The site on this target sets a mixed chemical problem. Its helices show nonpolar side chains such as valine, isoleucine, leucine and phenylalanine, interleaved with lysines, an arginine, a histidine and a few acids. A binder has to cover the greasy parts without leaving the charged ones unpaired. The target is a carboxymuconolactone decarboxylase-like domain-containing protein from Pseudomonadota, and the sequence shown may be one domain of it. The binder is a 91-residue miniprotein built from helices. Every structure and every verdict on binding below is computed; none comes from an experiment.

Each mutant carries several changes and is compared with the incumbent, the best design so far. A mutant that does better becomes the new incumbent, with all its changes.

Target sequence: MTEYCWGAVWGMRRSIGRPADAEVAMLAALNRMHEWELHFRGAIVNGVSRDELKAILNQIAIYCGVPVSVECHRIAKRVFAELDGK

Starting binder, the first incumbent: RLRLSYDESFNILSPFFDFFEIFYERAVKKYKPKSAAEADAIAERVYLKNPEGREQSKAERKIARAVLNGEEVDIDKYPPNVRKIIEKGLQ

Predicted complex (target, then binder):
Amino acid sequence: MTEYCWGAVWGMRRSIGRPADAEVAMLAALNRMHEWELHFRGAIVNGVSRDELKAILNQIAIYCGVPVSVECHRIAKRVFAELDGK
Amino acid sequence: RLRLSYDESFNILSPFFDFFEIFYERAVKKYKPKSAAEADAIAERVYLKNPEGREQSKAERKIARAVLNGEEVDIDKYPPNVRKIIEKGLQ
Repeated sequence: MTEYCWGAVWGMRRSIGRPADAEVAMLAALNRMHEWELHFRGAIVNGVSRDELKAILNQIAIYCGVPVSVECHRIAKRVFAELDGK
Repeated sequence: RLRLSYDESFNILSPFFDFFEIFYERAVKKYKPKSAAEADAIAERVYLKNPEGREQSKAERKIARAVLNGEEVDIDKYPPNVRKIIEKGLQ
């Protein structure tokens, strides 16, 4: 059985349950870290705010174990720095 | 005592994760794991067996949960070493 949040994923109109949010959370939970960065960047392109992504990082920190949380956080820091021209 | 923003939470978690990296480096040197997955598993096990690692793992999850729930964080409840990490992230 998959841990996909598919039922909530397509409530994109006005909710935090956007498909991009679900993908970022699920890929961390599945430890698919090579794909995680691609989808994290895709979420930004699709209009997910940095606050929303940081909320998801907090969810990851609670539920996905320390090594996954560290890697997601490291990637997020690098991506945000790149977007800010650093 | 403190209502933390997502930006502040993000900055506070960074030095907690830096502490884990110390255990990761030690685990790699000592156990010479054969894959990244094995390295992660060993490092997490060693980290959580260490009382300070367990303490910091609890603190980071508690902070993350408080921020998600809109709850205040009382930094005075944390041990001095954890409090210093929180304060560093707020700078």

## Mutant 1: Y6R, L13I, E44M

Problem: Binder positions 6 and 13 lie on helix 1, and position 44 on helix 2. Arginine replaces an aromatic ring, isoleucine replaces leucine, and methionine replaces an acid. Does the interface tolerate this?

Solution: The mutant is strongly disfavored by the calculation, and the incumbent stays. The incumbent's Tyr6 packs on target Asp51, Lys54 and Ala55, while the side chain of its Glu44 hydrogen-bonds to the backbone of target Val66 and rests on Pro67. Leu13 makes only slight contact. No dependable bound model exists for the mutant, so its new contacts can't be read. One plausible inference is that Arg6 brings positive charge close to Lys54, but the three changes are not separated.

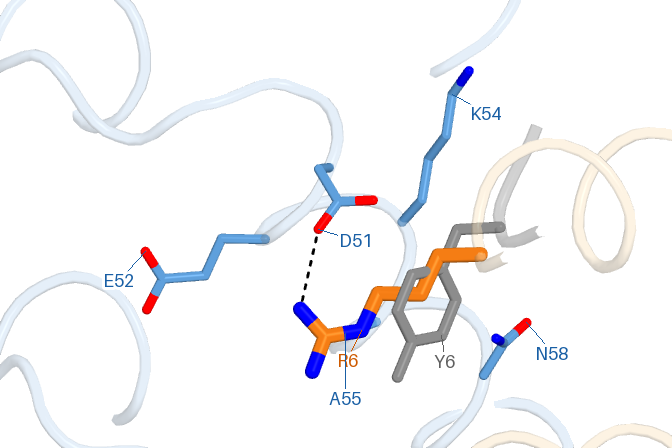
Close-up of Y6R, with the old side chain in gray, the new one in orange and target residues, including Asp51, Lys54 and Ala55, in blue. These views use one predicted model apiece and draw its polar contacts as dashes; the text goes by what most predictions agree on, which may be fewer bonds.

## Mutant 2: Y47F, E60Y, R61A, L68I

Problem: Position 47 is on helix 2; positions 60, 61 and 68 are on helix 3. One change removes a hydroxyl, one swaps an acid for a ring, one trims an arginine to alanine, and one only reshapes a nonpolar side chain. What is the combined effect?

Solution: Strongly disfavored by the calculation, so nothing is carried forward. In the incumbent, Tyr47 packs on target Val66, Arg61 on Ile62, and Leu68 on Ala55, Asn58 and Gln59; Glu60 has little contact. Again the mutant lacks a trustworthy bound model. Perhaps the short Ala61 can't cover Ile62 as the long arginine does, though any of the four changes could be responsible.

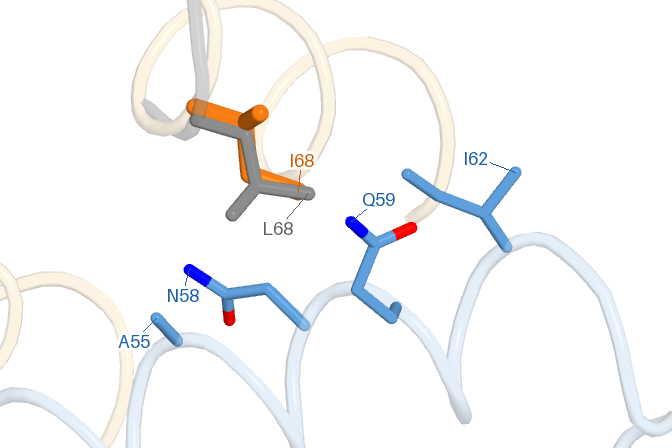
Close-up of L68I, the variant laid onto the earlier design's pose, near target Ala55, Asn58, Gln59 and Ile62.

## Mutant 3: F10N, F20L, R65A

Problem: Two phenylalanines on helix 1 give way to a polar asparagine and a smaller leucine, while Arg65 on helix 3 becomes alanine. Can the binder spare these side chains?

Solution: The calculation strongly disfavors this mutant, and the incumbent survives. Its Phe10 packs on target Lys54, Leu57, His73, Ala76, Lys77 and Phe80, and its Phe20 on Val66, Pro67 and Val70. Arg65 covers Ile62. With no reliable model of the mutant bound, the likely reason is an inference from the incumbent: asparagine is too small and polar to replace a ring in such a broad contact. The share of each change is unknown.

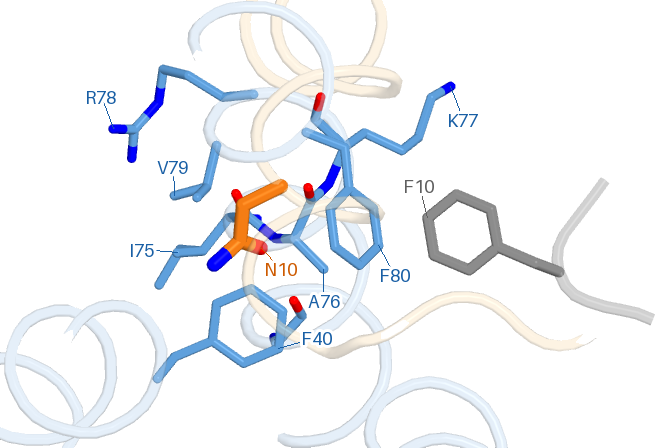
Close-up of F10N, the variant laid onto the earlier design's pose, near target residues including Ala76, Lys77 and Phe80.

## Mutant 4: F20M, E21R, Y47F

Problem: On helix 1, a ring becomes a flexible methionine and an acid becomes a base. On helix 2, Tyr47 loses its hydroxyl. Which way does the balance tip?

Solution: This one is disfavored, though less severely than a collapse of the interface would suggest, and the incumbent remains. Met20 keeps target Val66 but loses Pro67 and Val70. Glu21 had a salt bridge with target Arg74; Arg21 merely lies against it and Val70. Phe47 still packs on Val66. Elsewhere, binder Asp18 gains a salt bridge with target Lys77, while Glu44 loses its hydrogen bond to the Val66 backbone. Setting arginine against arginine probably costs something, but the changes came together.

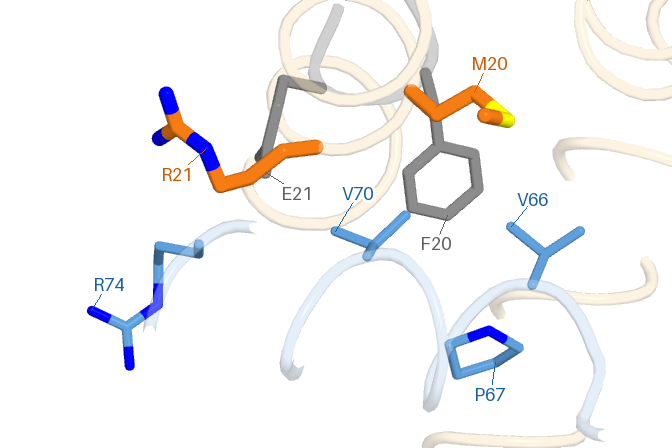
Close-up of E21R and F20M near target Val66, Pro67, Val70 and Arg74.

## Mutant 5: S9I, L13K, E44D, Y47R

Problem: Helix 1 exchanges a small polar residue for a greasy one and a greasy one for a lysine. Helix 2 gets a shorter acid at 44 and an arginine in place of Tyr47. Does the interface hold?

Solution: It is strongly disfavored by the calculation; the incumbent is unchanged. There, Ser9 hydrogen-bonds to target Asn58, a partner that isoleucine's side chain cannot offer. Glu44 reaches the Val66 backbone, and Tyr47 packs on Val66. The mutant's bound model is too uncertain to interpret, so the lost polar partner at 9 is only one possible reason among four changes.

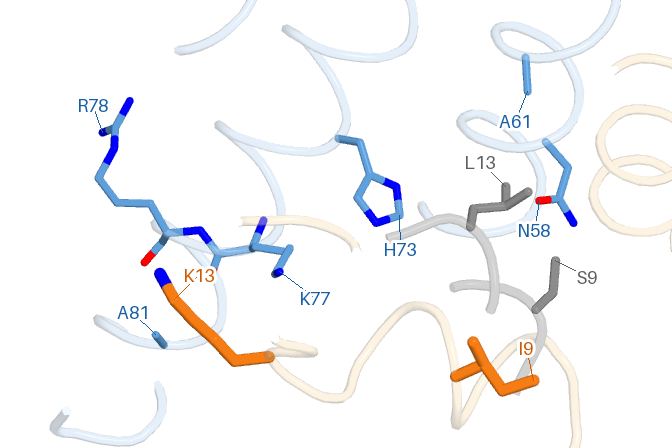
Close-up of S9I and L13K, the variant laid onto the earlier design's pose, near target residues including Asn58, Ala61, His73 and Lys77.

## Mutant 6: F17Y, K77S

Problem: Phe17 on helix 1 gains a hydroxyl, and Lys77 of the binder, in a loop, becomes serine. Does either matter?

Solution: The calculation is indifferent, rating the mutant about level with the incumbent, which stays. Tyr17 packs on target Ser69, Val70 and His73, just as Phe17 does. Binder position 77 has no steady contact with the target before or after. The inference is simple: the aromatic ring does the work at 17, and both residues have one.

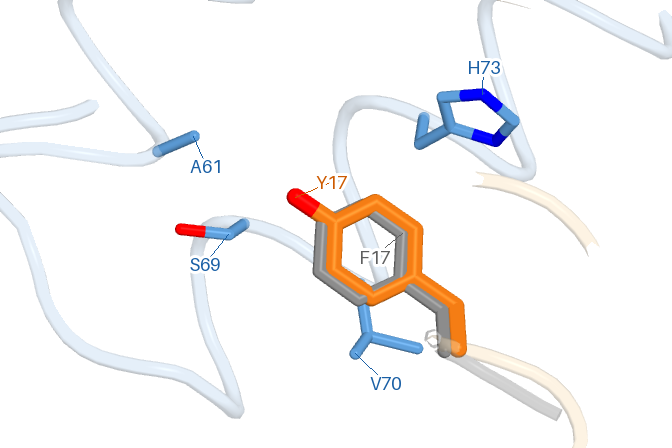
Close-up of F17Y near target Ala61, Ser69, Val70 and His73.

## Mutant 7: Y6F, A36K

Problem: Tyr6 on helix 1 loses its hydroxyl but keeps its ring. On helix 2, the small Ala36 becomes a long, positively charged lysine. Is this an improvement?

Solution: Yes, the mutant is favored by the calculation. It becomes the incumbent, carrying Phe6 and Lys36. Phe6 keeps the packing on target Asp51, Lys54 and Ala55. Ala36 touched nothing steadily, whereas Lys36 hydrogen-bonds to target Asn31, packs on Met33 and forms a salt bridge with Glu71. Pairing lysine with an acid may account for the gain, though Y6F is not tested apart from it.

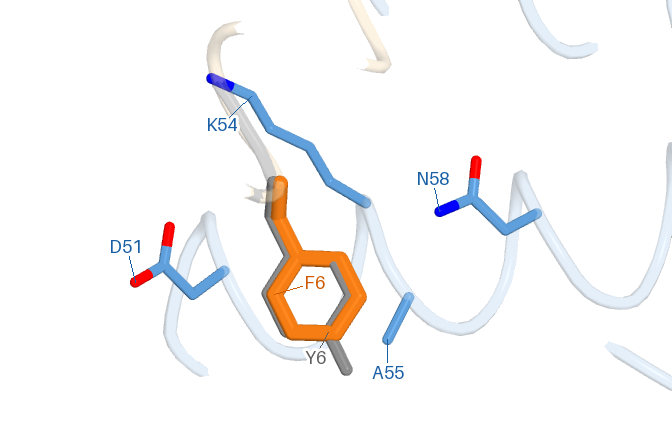
Close-up of Y6F near target Asp51, Lys54, Ala55 and Asn58.

## Mutant 8: L13M, F17Y, E60M

Problem: F17Y returns, now with methionine at position 13 on helix 1 and at position 60 on helix 3. Does the new company change the verdict?

Solution: It does: the calculation favors this mutant, and all three changes pass into the incumbent. Tyr17 keeps target Ser69, Val70 and His73, adds Val66, and now hydrogen-bonds to Ser69. Met13 and Met60 make only marginal contact, as their predecessors did. The extra polar contact at 17 is a reasonable explanation, but F17Y was neutral in its earlier pairing, so the credit stays shared.

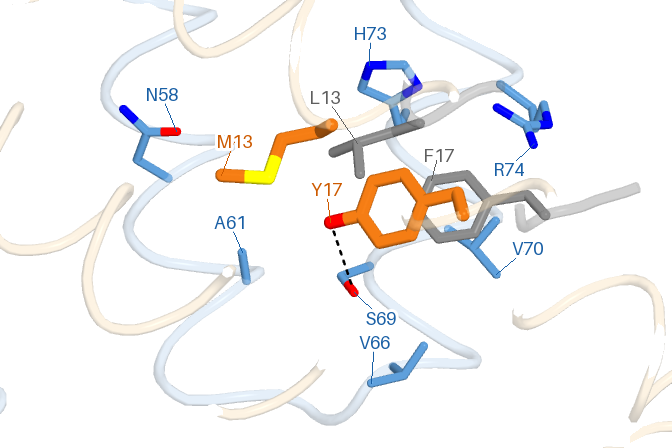
Close-up of F17Y and L13M near target residues including Asn58, Val66, Ser69, Val70 and His73.

## Mutant 9: S14D, D18N, E21D

Problem: Three helix 1 positions change: serine becomes an acid, an acid becomes its neutral amide, and a glutamate is shortened. Where does this leave the charge balance?

Solution: Roughly where it was, since the mutant is neither favored nor disfavored, and its changes are dropped. Asp14 gains a salt bridge with target Lys77 and a hydrogen bond to His73. Asn18 hydrogen-bonds to Arg74, and Asp21 forms a salt bridge with it. Against this, Glu21's packing on Val70 goes, as does the hydrogen bond from Phe10's backbone to His73. Gains and losses may simply offset each other.

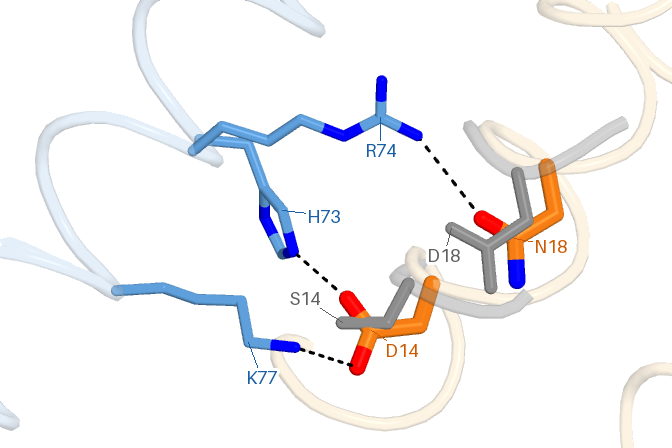
Close-up of S14D and D18N near target His73, Arg74 and Lys77.

## Mutant 10: F10E, E21M, R61Y

Problem: Phe10 becomes a charged glutamate, while Glu21 becomes a nonpolar methionine. On helix 3, Arg61 becomes tyrosine. Can an acid stand in for the ring at 10?

Solution: The calculation strongly disfavors the mutant, so the incumbent holds. Glu10 still packs on target Leu57 and His73 and hydrogen-bonds to His73, but contact with Lys54, Ala76, Lys77 and Phe80 is gone. Met21 packs on Val70 and Arg74, and Tyr61 still covers Ile62. The likeliest cause is a charged group replacing a large nonpolar one at 10, although the other two changes are not ruled out.

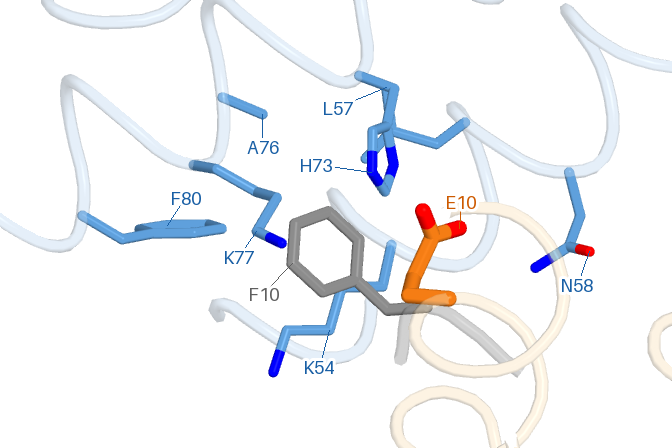
Close-up of F10E near target residues including Lys54, Leu57, His73, Ala76, Lys77 and Phe80.

## Mutant 11: D40Y, A64E

Problem: Asp40 on helix 2 becomes a tyrosine, and the small Ala64 on helix 3 becomes a glutamate. Do bigger side chains bring more binding?

Solution: Not in this pairing, which is disfavored by the calculation, and the incumbent stays. Tyr40 packs on target Pro67 and Glu71, where Asp40 had set like charge near Glu71. Glu64 gains hydrogen bonds to Asn58 and touches Ala61. Yet Ser9 loses its hydrogen bond to Asn58, Arg61 its packing on Ile62, and Leu68 its contact with Ala55. The bulkier, charged Glu64 may disturb its neighbors, but this mutant alone can't prove it.

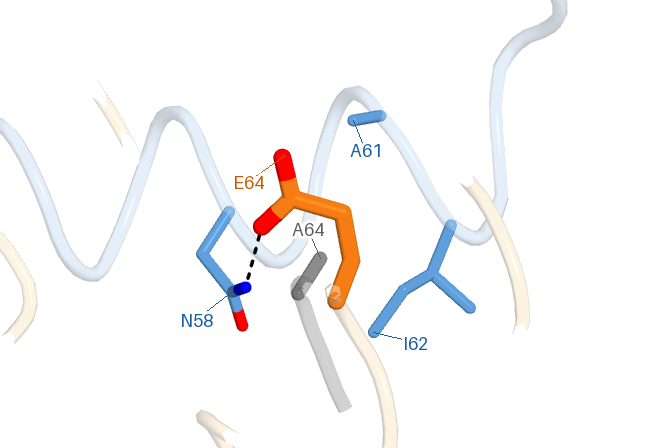
Close-up of A64E near target Asn58, Ala61 and Ile62.

## Mutant 12: D7W, Y17E, E44W

Problem: Two acids become tryptophans, at 7 on helix 1 and 44 on helix 2, while Tyr17 becomes an acid. Is this exchange of character acceptable?

Solution: The answer is a strongly disfavored mutant and an unchanged incumbent. Asp7 pairs with target Lys54, though it also sits near the like-charged Asp51, and tryptophan cannot form that salt bridge. Tyr17 and Glu44 hold the contacts around Val66 already described. No dependable bound model shows what replaces them, so losing the charge pair at 7 is just one candidate reason.

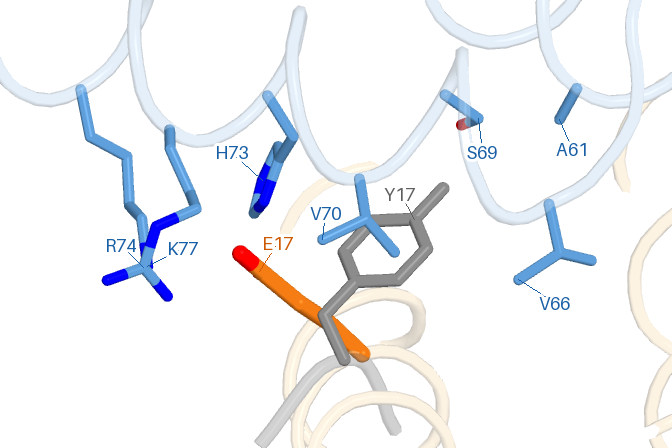
Close-up of Y17E near target residues including Val66, Ser69, Val70 and His73.

## Mutant 13: R1P, S14D, D40Y, S57R

Problem: S14D and D40Y reappear in new company: proline at loop position 1 and arginine at position 57 on helix 3. What does the combination achieve?

Solution: It is favored by the calculation, and all four changes join the incumbent. Asp14 forms salt bridges with target Arg74 and Lys77 and hydrogen-bonds to His73. Tyr40 packs on Pro67, Val70 and Glu71. Arg57's side chain hydrogen-bonds to the backbone of Ala61 and Cys64, while position 1 touches nothing steadily. An acid facing two bases is a sensible part of the explanation, but no single change earns the credit.

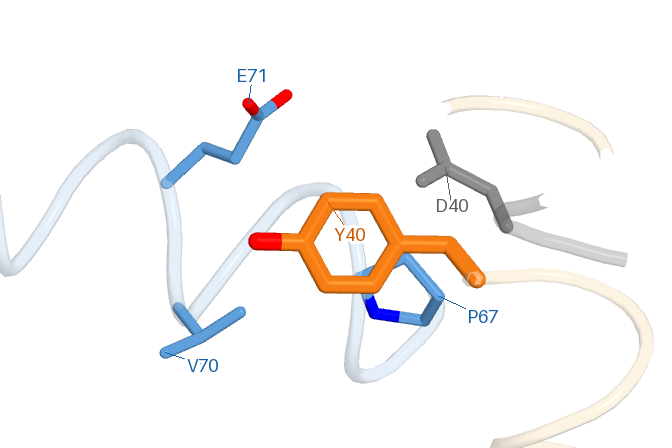
Close-up of D40Y near target Pro67, Val70 and Glu71.

## Mutant 14: L4I, D18N, E21D

Problem: D18N and E21D are tried again now that Asp14 is in place, along with a conservative swap at loop position 4. Do they help this time?

Solution: No real difference appears; the calculation neither favors nor disfavors the mutant, and the incumbent remains. Asn18 trades a salt bridge with target Arg74 for a hydrogen bond. Asp21 keeps its salt bridge there but gives up Glu21's contact with Val70. Position 4 has no steady contact. Arg74 still has an acidic partner, which may be why little changes.

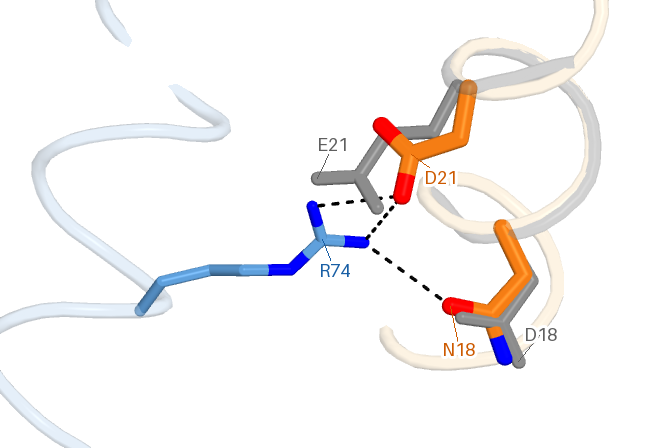
Close-up of E21D and D18N, the old binder laid onto the new pose, near target Arg74.

## Mutant 15: D7E, Y17T, E44F

Problem: Asp7 is lengthened to glutamate, Tyr17 shrinks to threonine, and Glu44 becomes a phenylalanine. How much can these positions flex?

Solution: Not this far, because the mutant is strongly disfavored, and the incumbent is kept. Glu7 retains the salt bridge with target Lys54. Thr17 still meets Val70 and His73 but drops Val66 and Ser69. Phe44 packs on Met26, Val66 and Pro67, yet the hydrogen bond to Val66's backbone disappears. The loss of a ring at 17 and a polar group at 44 probably both hurt; their shares are unresolved.

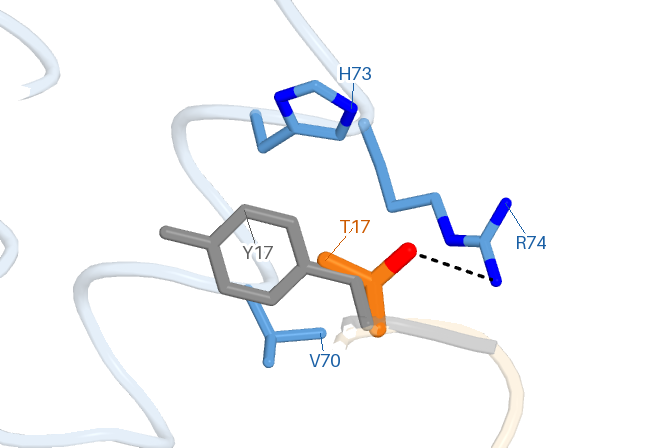
Close-up of Y17T, the old binder laid onto the new pose, near target Val70, His73 and Arg74.

## Mutant 16: K30E, K58R, E71D

Problem: Lys30 on helix 1 reverses its charge, while Lys58 on helix 3 and the binder's own Glu71, in a loop, change conservatively. Does the target notice?

Solution: Apparently not: the calculation rates the mutant about even with the incumbent, which stays. None of the three positions has steady contact with the target before or after. Distance from the interface is the natural inference.

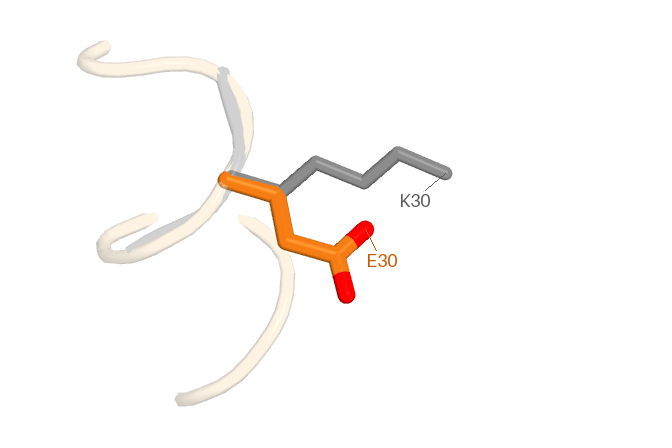
Close-up of K30E, the old binder laid onto the new pose, with no target residue close enough to be drawn.

## Mutant 17: F6T, F10M, Y17E

Problem: Three aromatic residues along helix 1 are replaced at once, by threonine, methionine and glutamate. Can other chemistry do their job?

Solution: The calculation strongly disfavors it, leaving the incumbent in place. Thr6 hydrogen-bonds to target Asp51 and packs on Lys54 but loses Ala55. Met10 keeps most of Phe10's contacts, though not Ala76. Glu17 loses Val66 and Ser69, and nearby Asp14 loses its hydrogen bond to His73. Less aromatic surface is the probable common cause, with the individual costs unknown.

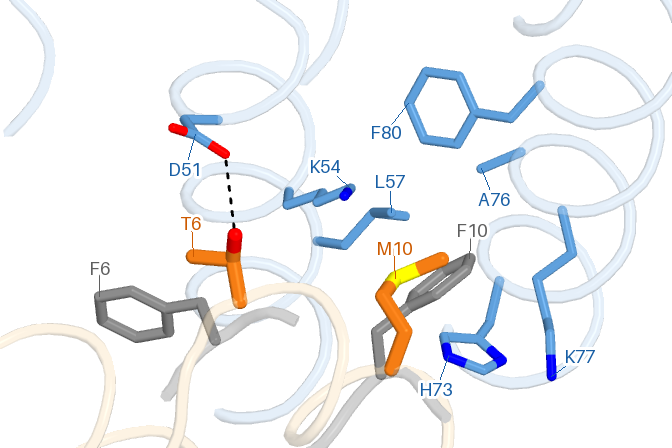
Close-up of F10M and F6T near target residues including Asp51, Lys54, Leu57, His73 and Phe80.

## Mutant 18: P15A, I22K, N50V

Problem: On helix 1, a proline becomes alanine and an isoleucine becomes lysine. In a loop, Asn50 becomes valine. What can such changes do?

Solution: The mutant is favored by the calculation and becomes the incumbent with all three changes. None of these positions touches the target steadily, before or after. Asp14 gains packing on target His73, but Phe10, Phe20 and Glu21 each lose a contact, so the interface doesn't explain the gain. Alanine generally suits a helix better than proline, which may help the binder itself; that remains an inference.

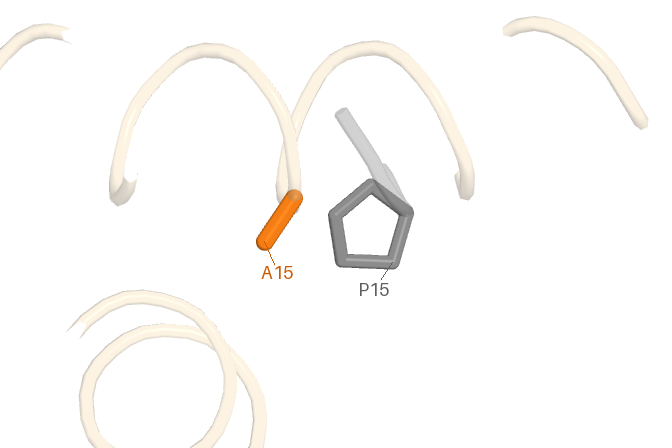
Close-up of P15A, with no target residue close enough to be drawn.

## The final design

This last incumbent is the best design overall, and the calculation strongly favors it over the start. It carries R1P, Y6F, L13M, S14D, P15A, F17Y, I22K, A36K, D40Y, N50V, S57R and E60M.

Final binder: PLRLSFDESFNIMDAFYDFFEKFYERAVKKYKPKSKAEAYAIAERVYLKVPEGREQRKAMRKIARAVLNGEEVDIDKYPPNVRKIIEKGLQ

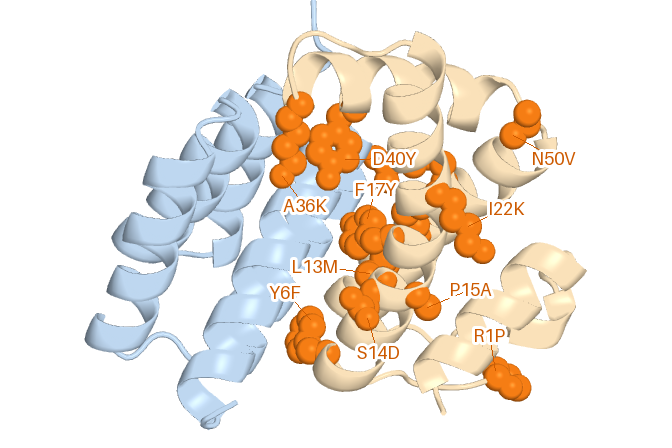
The whole final complex, with the target in pale blue, the binder in pale orange and the side chains that differ from the start as orange spheres.

## What this target wants from a binder

The predictions favor an aromatic face on helix 1. Position 6 accepts tyrosine or phenylalanine against target Asp51, Lys54 and Ala55; arginine and threonine appear only in strongly disfavored mutants. Position 10 wants phenylalanine, since asparagine, glutamate and methionine all fare badly, though always in company. Position 17 takes phenylalanine or tyrosine, not threonine or glutamate. At 20, phenylalanine is the safe choice over leucine or methionine.

Acids belong between those rings. Asp7 pairs with Lys54, and Asp14, Asp18 and Glu21 face the target's basic Arg74 and Lys77. Asn18 with Asp21 is tolerated, while arginine or methionine at 21 occurs only in disfavored mutants.

On helix 2, keep Glu44 for the Val66 backbone: methionine, aspartate, tryptophan and phenylalanine all sit in strongly disfavored mutants. Tyr40 suits Pro67, Val70 and Glu71, although its record is mixed: disfavored beside A64E, favored in mutant 13.

On helix 3, Arg57 reaches backbone groups, Arg61 and Arg65 cover Ile62, and Leu68 packs near Ala55. Position 64 is best left small.

Avoid placing positive charge at 6 or 21, or trading the key rings for small or charged side chains. Most changes were tested in groups, so these are leanings of the predictions, not isolated effects.